User: What surface does the binder cover on this CS domain-containing protein from Ostreococcus tauri? The binder is a nanobody, and these are the sequences.

Target: MDYSRFDAIELSSEDEEEEEEKRLICERRAAHDAVRRAMESRKRGDAREEIFGLGAGHHGEDVVSLREYAWEDGEREVRVCVELPEEDMSIISSGFRSHSLNVELCGTRRYRFAVAELSMEIRPNQSECFIDEYGRRLVCKIVKFGKCPWSVLACT

Starting nanobody: QVQLVESGGGVVQTGDSLMLSCTVSGHTISKASVGWFRQTPRKQREFVAAIDNRIGFPIYGNSVKGRFTVSRDNAKNMVYLRMNSLKPEDTAVYFCAVLESPGRSLNSEENYDYWGQGTQVTVSS

Folding the sequences together gives this model.
């Protein structure tokens, strides 16, 4: 079965349709993140986080995905650099798992940098991220589980 | 057609400094990554340094960190490699290269799309 003809049909009008689909995806992700944070706060019994979550929910539904990055492949670690769109941003949360990472940031808007499936297993407890000295970049230092070279950062 | 031309190579003494230039034609480097690699006759091509306009921060190979500096001039479409405290082991043919595709690591030679012809750097003891 040849699916390539559907790609050709959609080429000229896809820009507007893709833009709307991206907005819908971000809205769904923002809603899921808000619910997830509320559930995690209740699990820990932190009422203050629930209050902040409710207050942020009015504008937190529009989370901007940071999609551009540069990275280098080290022997024991991978270093990912993401340019920040604002100067005075803070990391709200960061999570590393065996094959993924998710970083949420705030400035005047909400931002997220995430990799749903990294090329190979990592050591989450030894991995970290931070905003650089000049406030210009998010730096993620990702410790590899093994020492294999990665050809790409993320699986597609 | 994209062309890269390295210049500034030569013979120098241990401890000297040298600056290499890479002139890029047929492509705008402001939207790409530019890397420097080096080759000796007996070894694989080694990553030296790279700069990417999207992150604005260069990266360096471990053997040259602290001694070499990469910089760019987008108006001239040029990239520079300043090499300080040169050692005999820095003797190599130096190549610049352009990487167009986002998402590829900057330190992997197989990711680079266009390559220069190379310039010889020889460091005498």
């Amino acid at each position: 079965m040849d699916y390539s003809r559907f790609d050709a049909i959609e080429l000229s009008s896809e820009d507007e349709e893709e833009e709307e689909e991206k907005r819908l995806i971000c809205e769904r992700r923002a809603a899921h993140d808000a619910v997830r944070r509320a559930m995690e706060s209740r699990k820990r019994g932190d009422a203050r986080e629930e209050i902040f979550g409710l207050g942020a929910g009015h504008h937190g539904e529009d989370v901007v995905s940071l999609r551009e990055y540069a990275w280098e492949d080290g022997e024991r670690e991978v270093r990912v650099c993401v340019e920040l769109p604002e100067e005075d941003m803070s990391i709200i949360s960061s999570g590393f798992r065996s094959h993924s990472l998710n970083v949420e940031l705030c400035g005047t808007r909400r931002y997220r940098f995430a990799v749903a499936e990294l090329s190979m297993e990592i050591r989450p407890n030894q991995s970290e991220c931070f905003i650089d000295e000049y406030g210009r970049r998010l730096v993620c230092k990702i410790v590899k589980f093994g020492k294999c070279p990665w050809s790409v950062l993320a699986c597609t | 057609q994209v062309q890269l031309v390295e210049s500034g190579g030569g013979v120098v003494q241990t401890g000297d400094s040298l600056m290499l230039s890479c002139t890029v034609s047929g492509h705008t480097i402001s939207k790409a990554s530019v890397g420097w690699f080096r080759q000796t006759p007996r070894k694989q091509r080694e990553f030296v340094a790279a700069i990417d306009n999207r992150i604005g921060f260069p990266i360096y190979g471990n053997s040259v960190k602290g001694r070499f500096t990469v910089s760019r001039d987008n108006a001239k479409n040029m990239v520079y490699l300043r090499m300080n405290s040169l050692k005999p082991e820095d003797t190599a043919v130096y190549f610049c290269a352009v990487l167009e595709s986002p998402g590829r690591s900057l330190n992997s030679e197989e990711n680079y799309d266009y390559w220069g012809q190379g310039t010889q750097v020889t460091v005498s003891s």

Expert: The site is mostly beta strand: target residues E68 through D73, R79, C81 through E83, and R137, bordered by R67, Y134 and R136 in loops. It mixes charged side chains with aromatic and small nonpolar ones. Numbering is sequential along each chain, with no antibody scheme. All structures and binding effects here are model predictions, so experiments could show something different.

Each candidate is compared with the parent, the best design so far. Initially that is the starting nanobody, which has no reliable placement on the target.

User: Is binding gained or reduced with R54K/I55A/E100L/R104V?

Expert: Reduced, by prediction. These substitutions shorten two CDR2 side chains and replace two CDR3 charges with nonpolar groups. Neither candidate nor parent docks convincingly, so contacts cannot single out a cause.

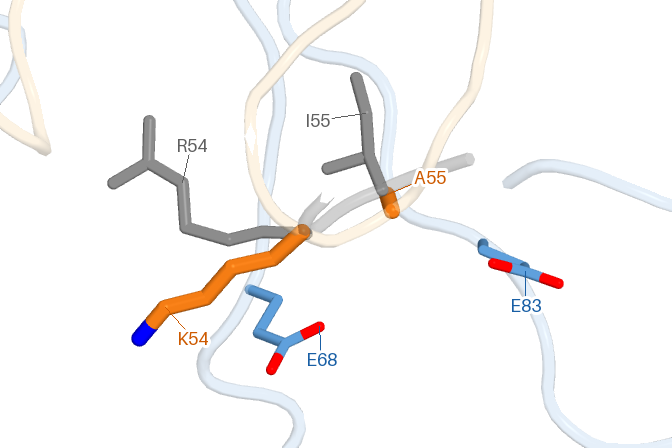
R54K and I55A near target E68 and E83, with old side chains gray, new ones orange and target residues blue. Only one of the repeated predictions is pictured each time, with dashes for its possible hydrogen bonds; some don't hold up in repeat predictions, and the text doesn't count them.

User: Explain what R104V alone does to binding.

Expert: It is predicted to impair binding. A long, positive CDR3 side chain becomes short and branched, but the pose remains too uncertain to say why that hurts.

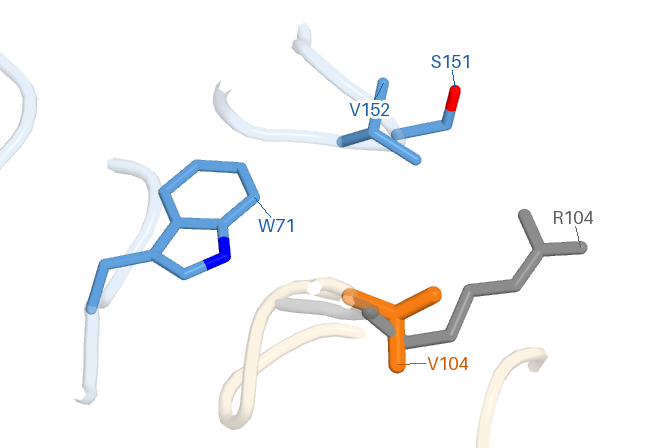
R104V with target W71, S151 and V152.

User: Does G103K strengthen the nanobody's hold?

Expert: No, modelled binding gets weaker. Lysine adds charge and removes glycine's backbone freedom in CDR3. Either might matter, though there is no dependable interface to check.

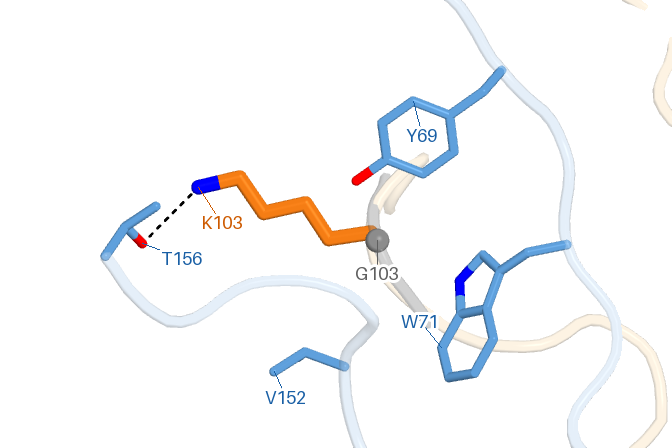
G103K with target Y69, W71, V152 and T156.

User: Is binding gained or reduced with I55W/F57L/I59R/R104F?

Expert: Reduced, as computed. Aromatic rings arrive at binder positions 55 and 104, position 57 loses its ring, and 59 gains a charge. No clear pose emerges, and the effects cannot be separated.

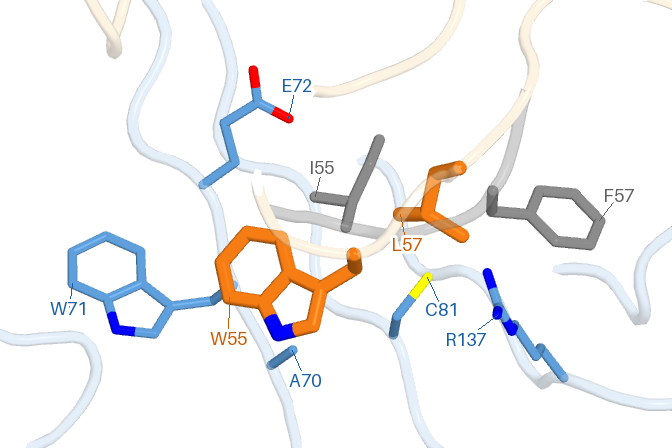
I55W and F57L with target A70, W71, E72, C81 and R137.

User: Explain what S105D does.

Expert: It impairs predicted binding. CDR3 gains a negative charge, which could be unwelcome on a target rich in acidic residues, but without a settled pose that is conjecture.

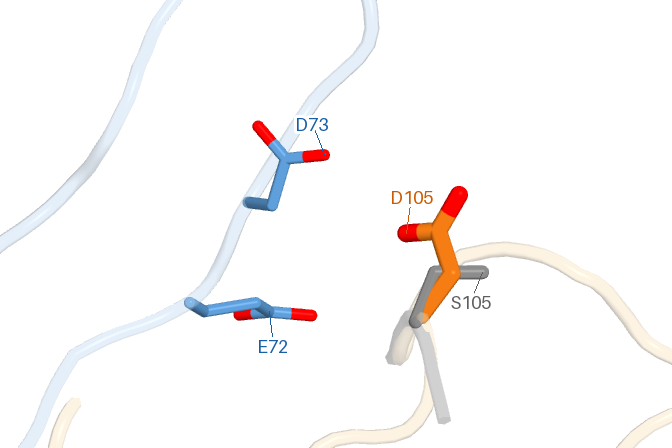
S105D with target E72 and D73.

User: Does I55F strengthen the hold?

Expert: No, binding is expected to weaken. An aromatic ring at this CDR2 position leaves the placement unresolved, so no contact explains the decline.

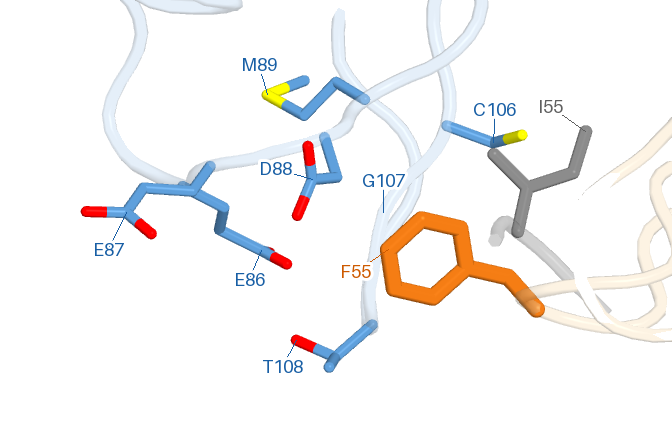
I55F with target E86 through M89 and C106 through T108.

User: Is binding gained or reduced with L106F?

Expert: Reduced, in the model. CDR3 stays hydrophobic here and becomes bulkier, yet the nanobody still finds no definite site. The parent remains the starting sequence.

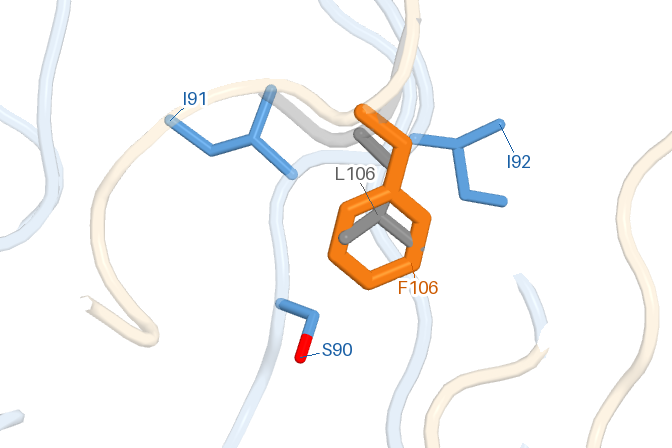
L106F with target S90, I91 and I92.

User: Explain what F57W does.

Expert: It greatly enhances predicted binding, and a well-defined pose appears. The CDR2 phenylalanine had no trustworthy contacts, whereas tryptophan rests against target A70, W71, E72, R79, C81 and R137.

Its larger indole plausibly covers the small A70 and C81 side chains while reaching the arginines, whose long chains and flat charged ends pair well with aromatic rings. This candidate becomes the parent.

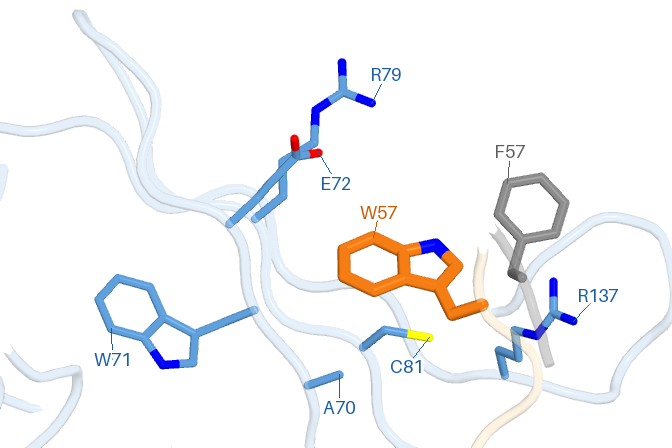
F57W with target A70, W71, E72, R79, C81 and R137.

User: Does I59V/R104I/S105Y/N107L strengthen the hold?

Expert: No, predicted binding gets much weaker. In the parent, binder I59 touches target E72, R104 grazes W71, and S105 lies against W71. Binder N107 contacts E72 and D73 and hydrogen-bonds to the D73 backbone.

The candidate loses its defined pose. Leucine cannot make asparagine's side-chain hydrogen bond, and tyrosine may crowd position 105, but no substitution can be blamed individually.

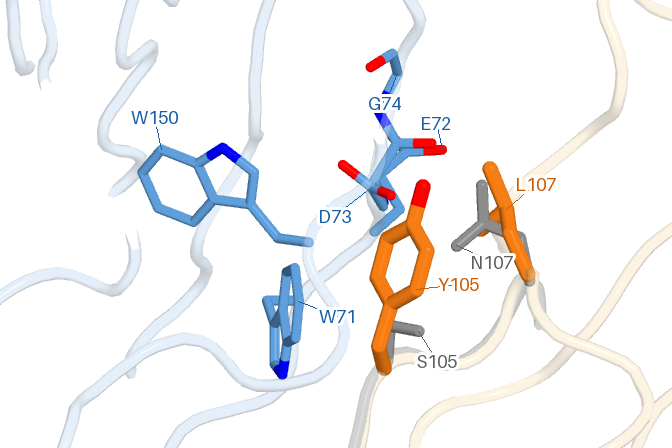
S105Y and N107L, laid onto the parent's pose, with target W71 through G74 and W150.

User: Is binding gained or reduced with R54H?

Expert: Sharply reduced, by prediction. The CDR2 arginine only brushes target Y69 and E83, while histidine sits against E68. Those contacts hardly explain so large a drop. Perhaps a shorter, mostly neutral side chain gives up attraction to the nearby glutamates.

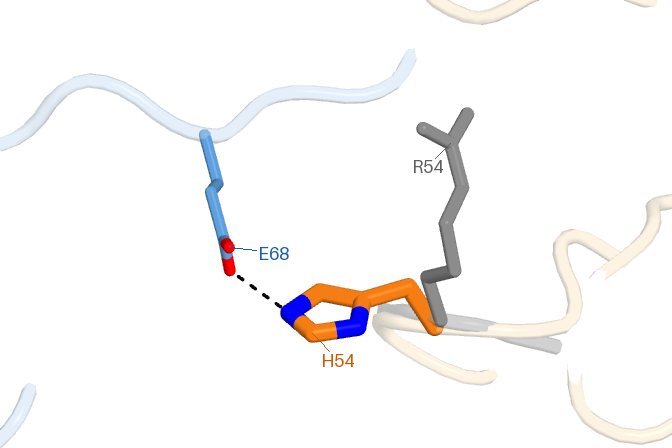
R54H with target E68.

User: Explain what R104V does on this parent.

Expert: It impairs modelled binding here too. Arginine makes only glancing contact with target W71, and the valine residue hydrogen-bonds to W71 through its backbone. The contacts leave the loss unexplained, although the missing positive charge or an altered loop shape could contribute.

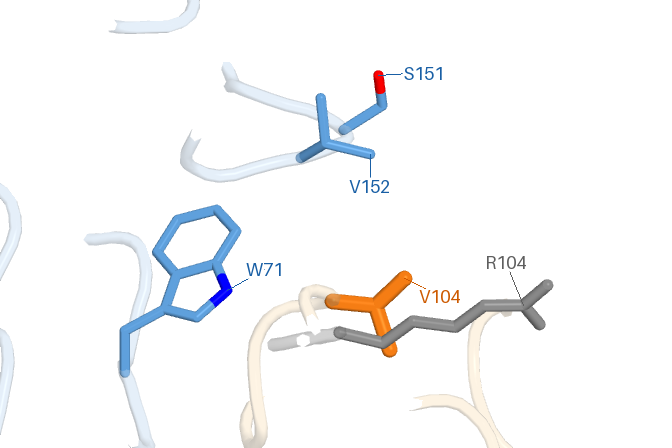
R104V with target W71, S151 and V152.

User: Does I55R strengthen the hold?

Expert: No, computed binding gets far weaker. Binder I55 nestles against target A70, C81 and E83, and with arginine the pose becomes uncertain. A long, charged side chain probably suits that partly nonpolar spot poorly, particularly with target R136 and R137 nearby.

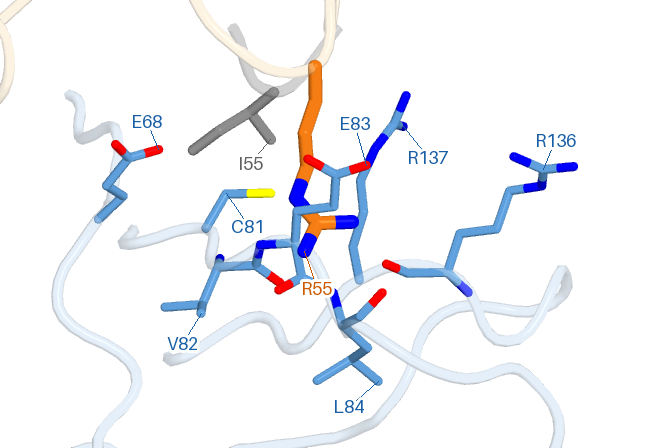
I55R, laid onto the parent's pose, with target E68, C81 through L84, R136 and R137.

User: Is binding gained or reduced with I59F?

Expert: Heavily reduced, according to the prediction. Binder I59 leans on target E72, whereas the phenylalanine candidate has no reliable placement. The rigid ring may be too bulky for this spot near binder W57.

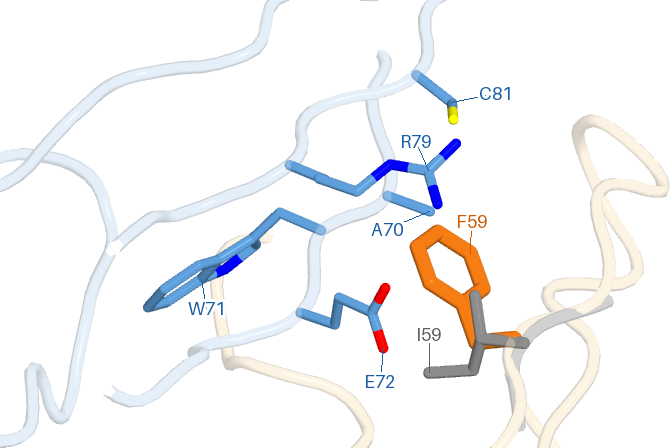
I59F with target A70, W71, E72, R79 and C81.

User: Explain what D52W does.

Expert: It enhances predicted binding. The CDR2 aspartate contacts only target A70, while tryptophan spreads across E68, Y69, A70, C81 and E83. It likely helps both by covering more surface and by removing a negative charge near the glutamates.

The pose also shifts. Binder R54 now meets target E68 and E83, forming a salt bridge with E68, while binder I55 loses C81 and W57 loses E72. The benefit may therefore come partly from this rearrangement. The new parent carries D52W/F57W.

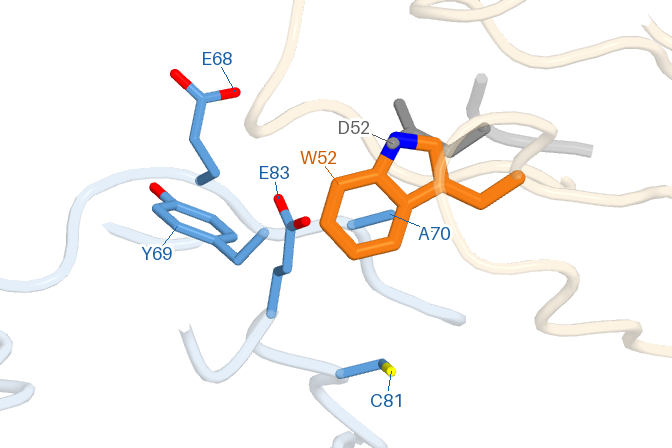
D52W with target E68, Y69, A70, C81 and E83.

User: Does I55L/G56D/P58E/S101K strengthen the hold?

Expert: Yes, it strengthens binding in the model. Binder L55 keeps isoleucine's contacts with target E83 and R137 and adds a backbone hydrogen bond to R137. D56 preserves the backbone hydrogen bond that glycine makes to R137. P58 skims R137, but E58 has no consistent partner, and neither serine nor lysine at CDR3 position 101 has one.

The added hydrogen bond may help, as may acidic groups near the target's arginines, but no candidate isolates either effect. All four substitutions pass into the parent.

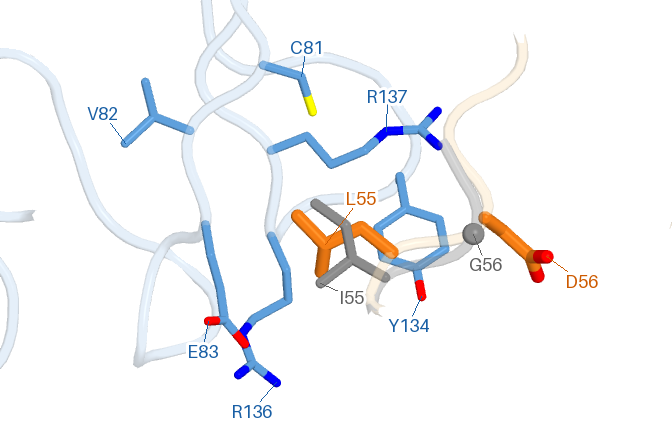
I55L and G56D with target C81, V82, E83, Y134, R136 and R137.

User: Is binding gained or reduced with S105I?

Expert: Reduced, as modelled. Serine touches target W71, and isoleucine touches both W71 and D73. However, the pose moves and binder N107 no longer rests on D73. The larger side chain may displace a better-suited polar neighbor, so the parent keeps serine.

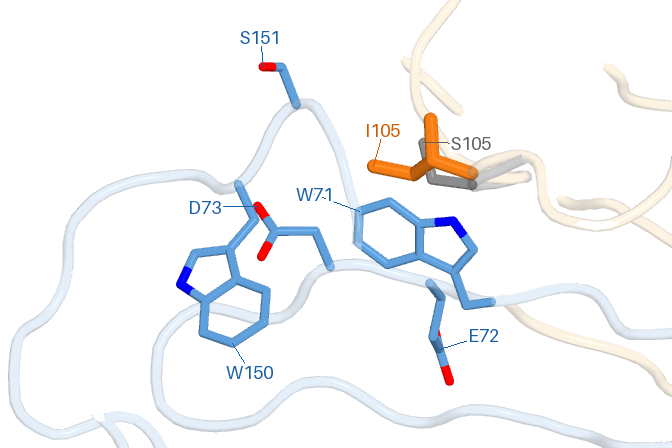
S105I with target W71, E72, D73, W150 and S151.

User: Which design comes out best overall?

Expert: The one carrying D52W/I55L/G56D/F57W/P58E/S101K. It has a confidently modelled interface and is predicted to bind far better than the starting nanobody.

Final nanobody: QVQLVESGGGVVQTGDSLMLSCTVSGHTISKASVGWFRQTPRKQREFVAAIWNRLDWEIYGNSVKGRFTVSRDNAKNMVYLRMNSLKPEDTAVYFCAVLEKPGRSLNSEENYDYWGQGTQVTVSS

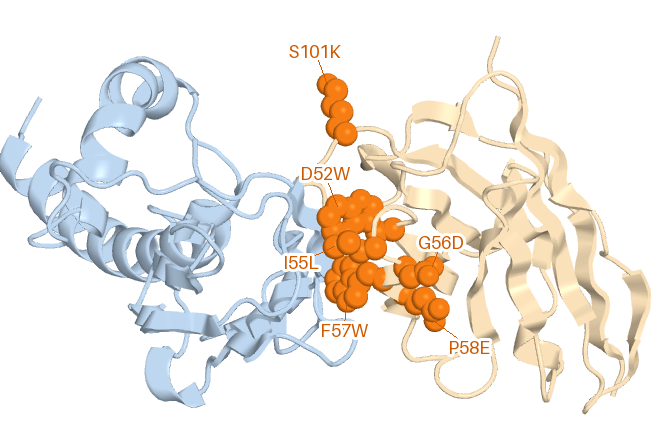
The whole final complex, with the target pale blue, the binder pale orange and side chains that differ from the start as orange spheres.

User: What does this target want from a binder?

Expert: The predictions favor broad aromatic side chains in CDR2 over target A70 and C81. Binder W57 brings the largest predicted gain and also reaches W71, R79 and R137, while W52 extends the coverage to E68 and Y69.

Around them, the predictions favor arginine at binder position 54, which in the final design touches target E68 and forms a salt bridge with E83. Medium aliphatic side chains suit positions 55 and 59, and the backbone at 55 and 56 hydrogen-bonds to target R137.

CDR3 works largely through its backbone along the target strand. Binder G103 pairs with Y69, and R104 and L106 pair with W71. P102 and L106 also contact E68 and A70, respectively. Small S105 fits beside W71, and polar N107 bonds to the D73 backbone.

The predictions argue against histidine at 54, arginine at 55, phenylalanine at 59, valine at 104 and isoleucine at 105. They favor adding bulk at 52 and 57 while preserving the CDR3 residues that line the strand.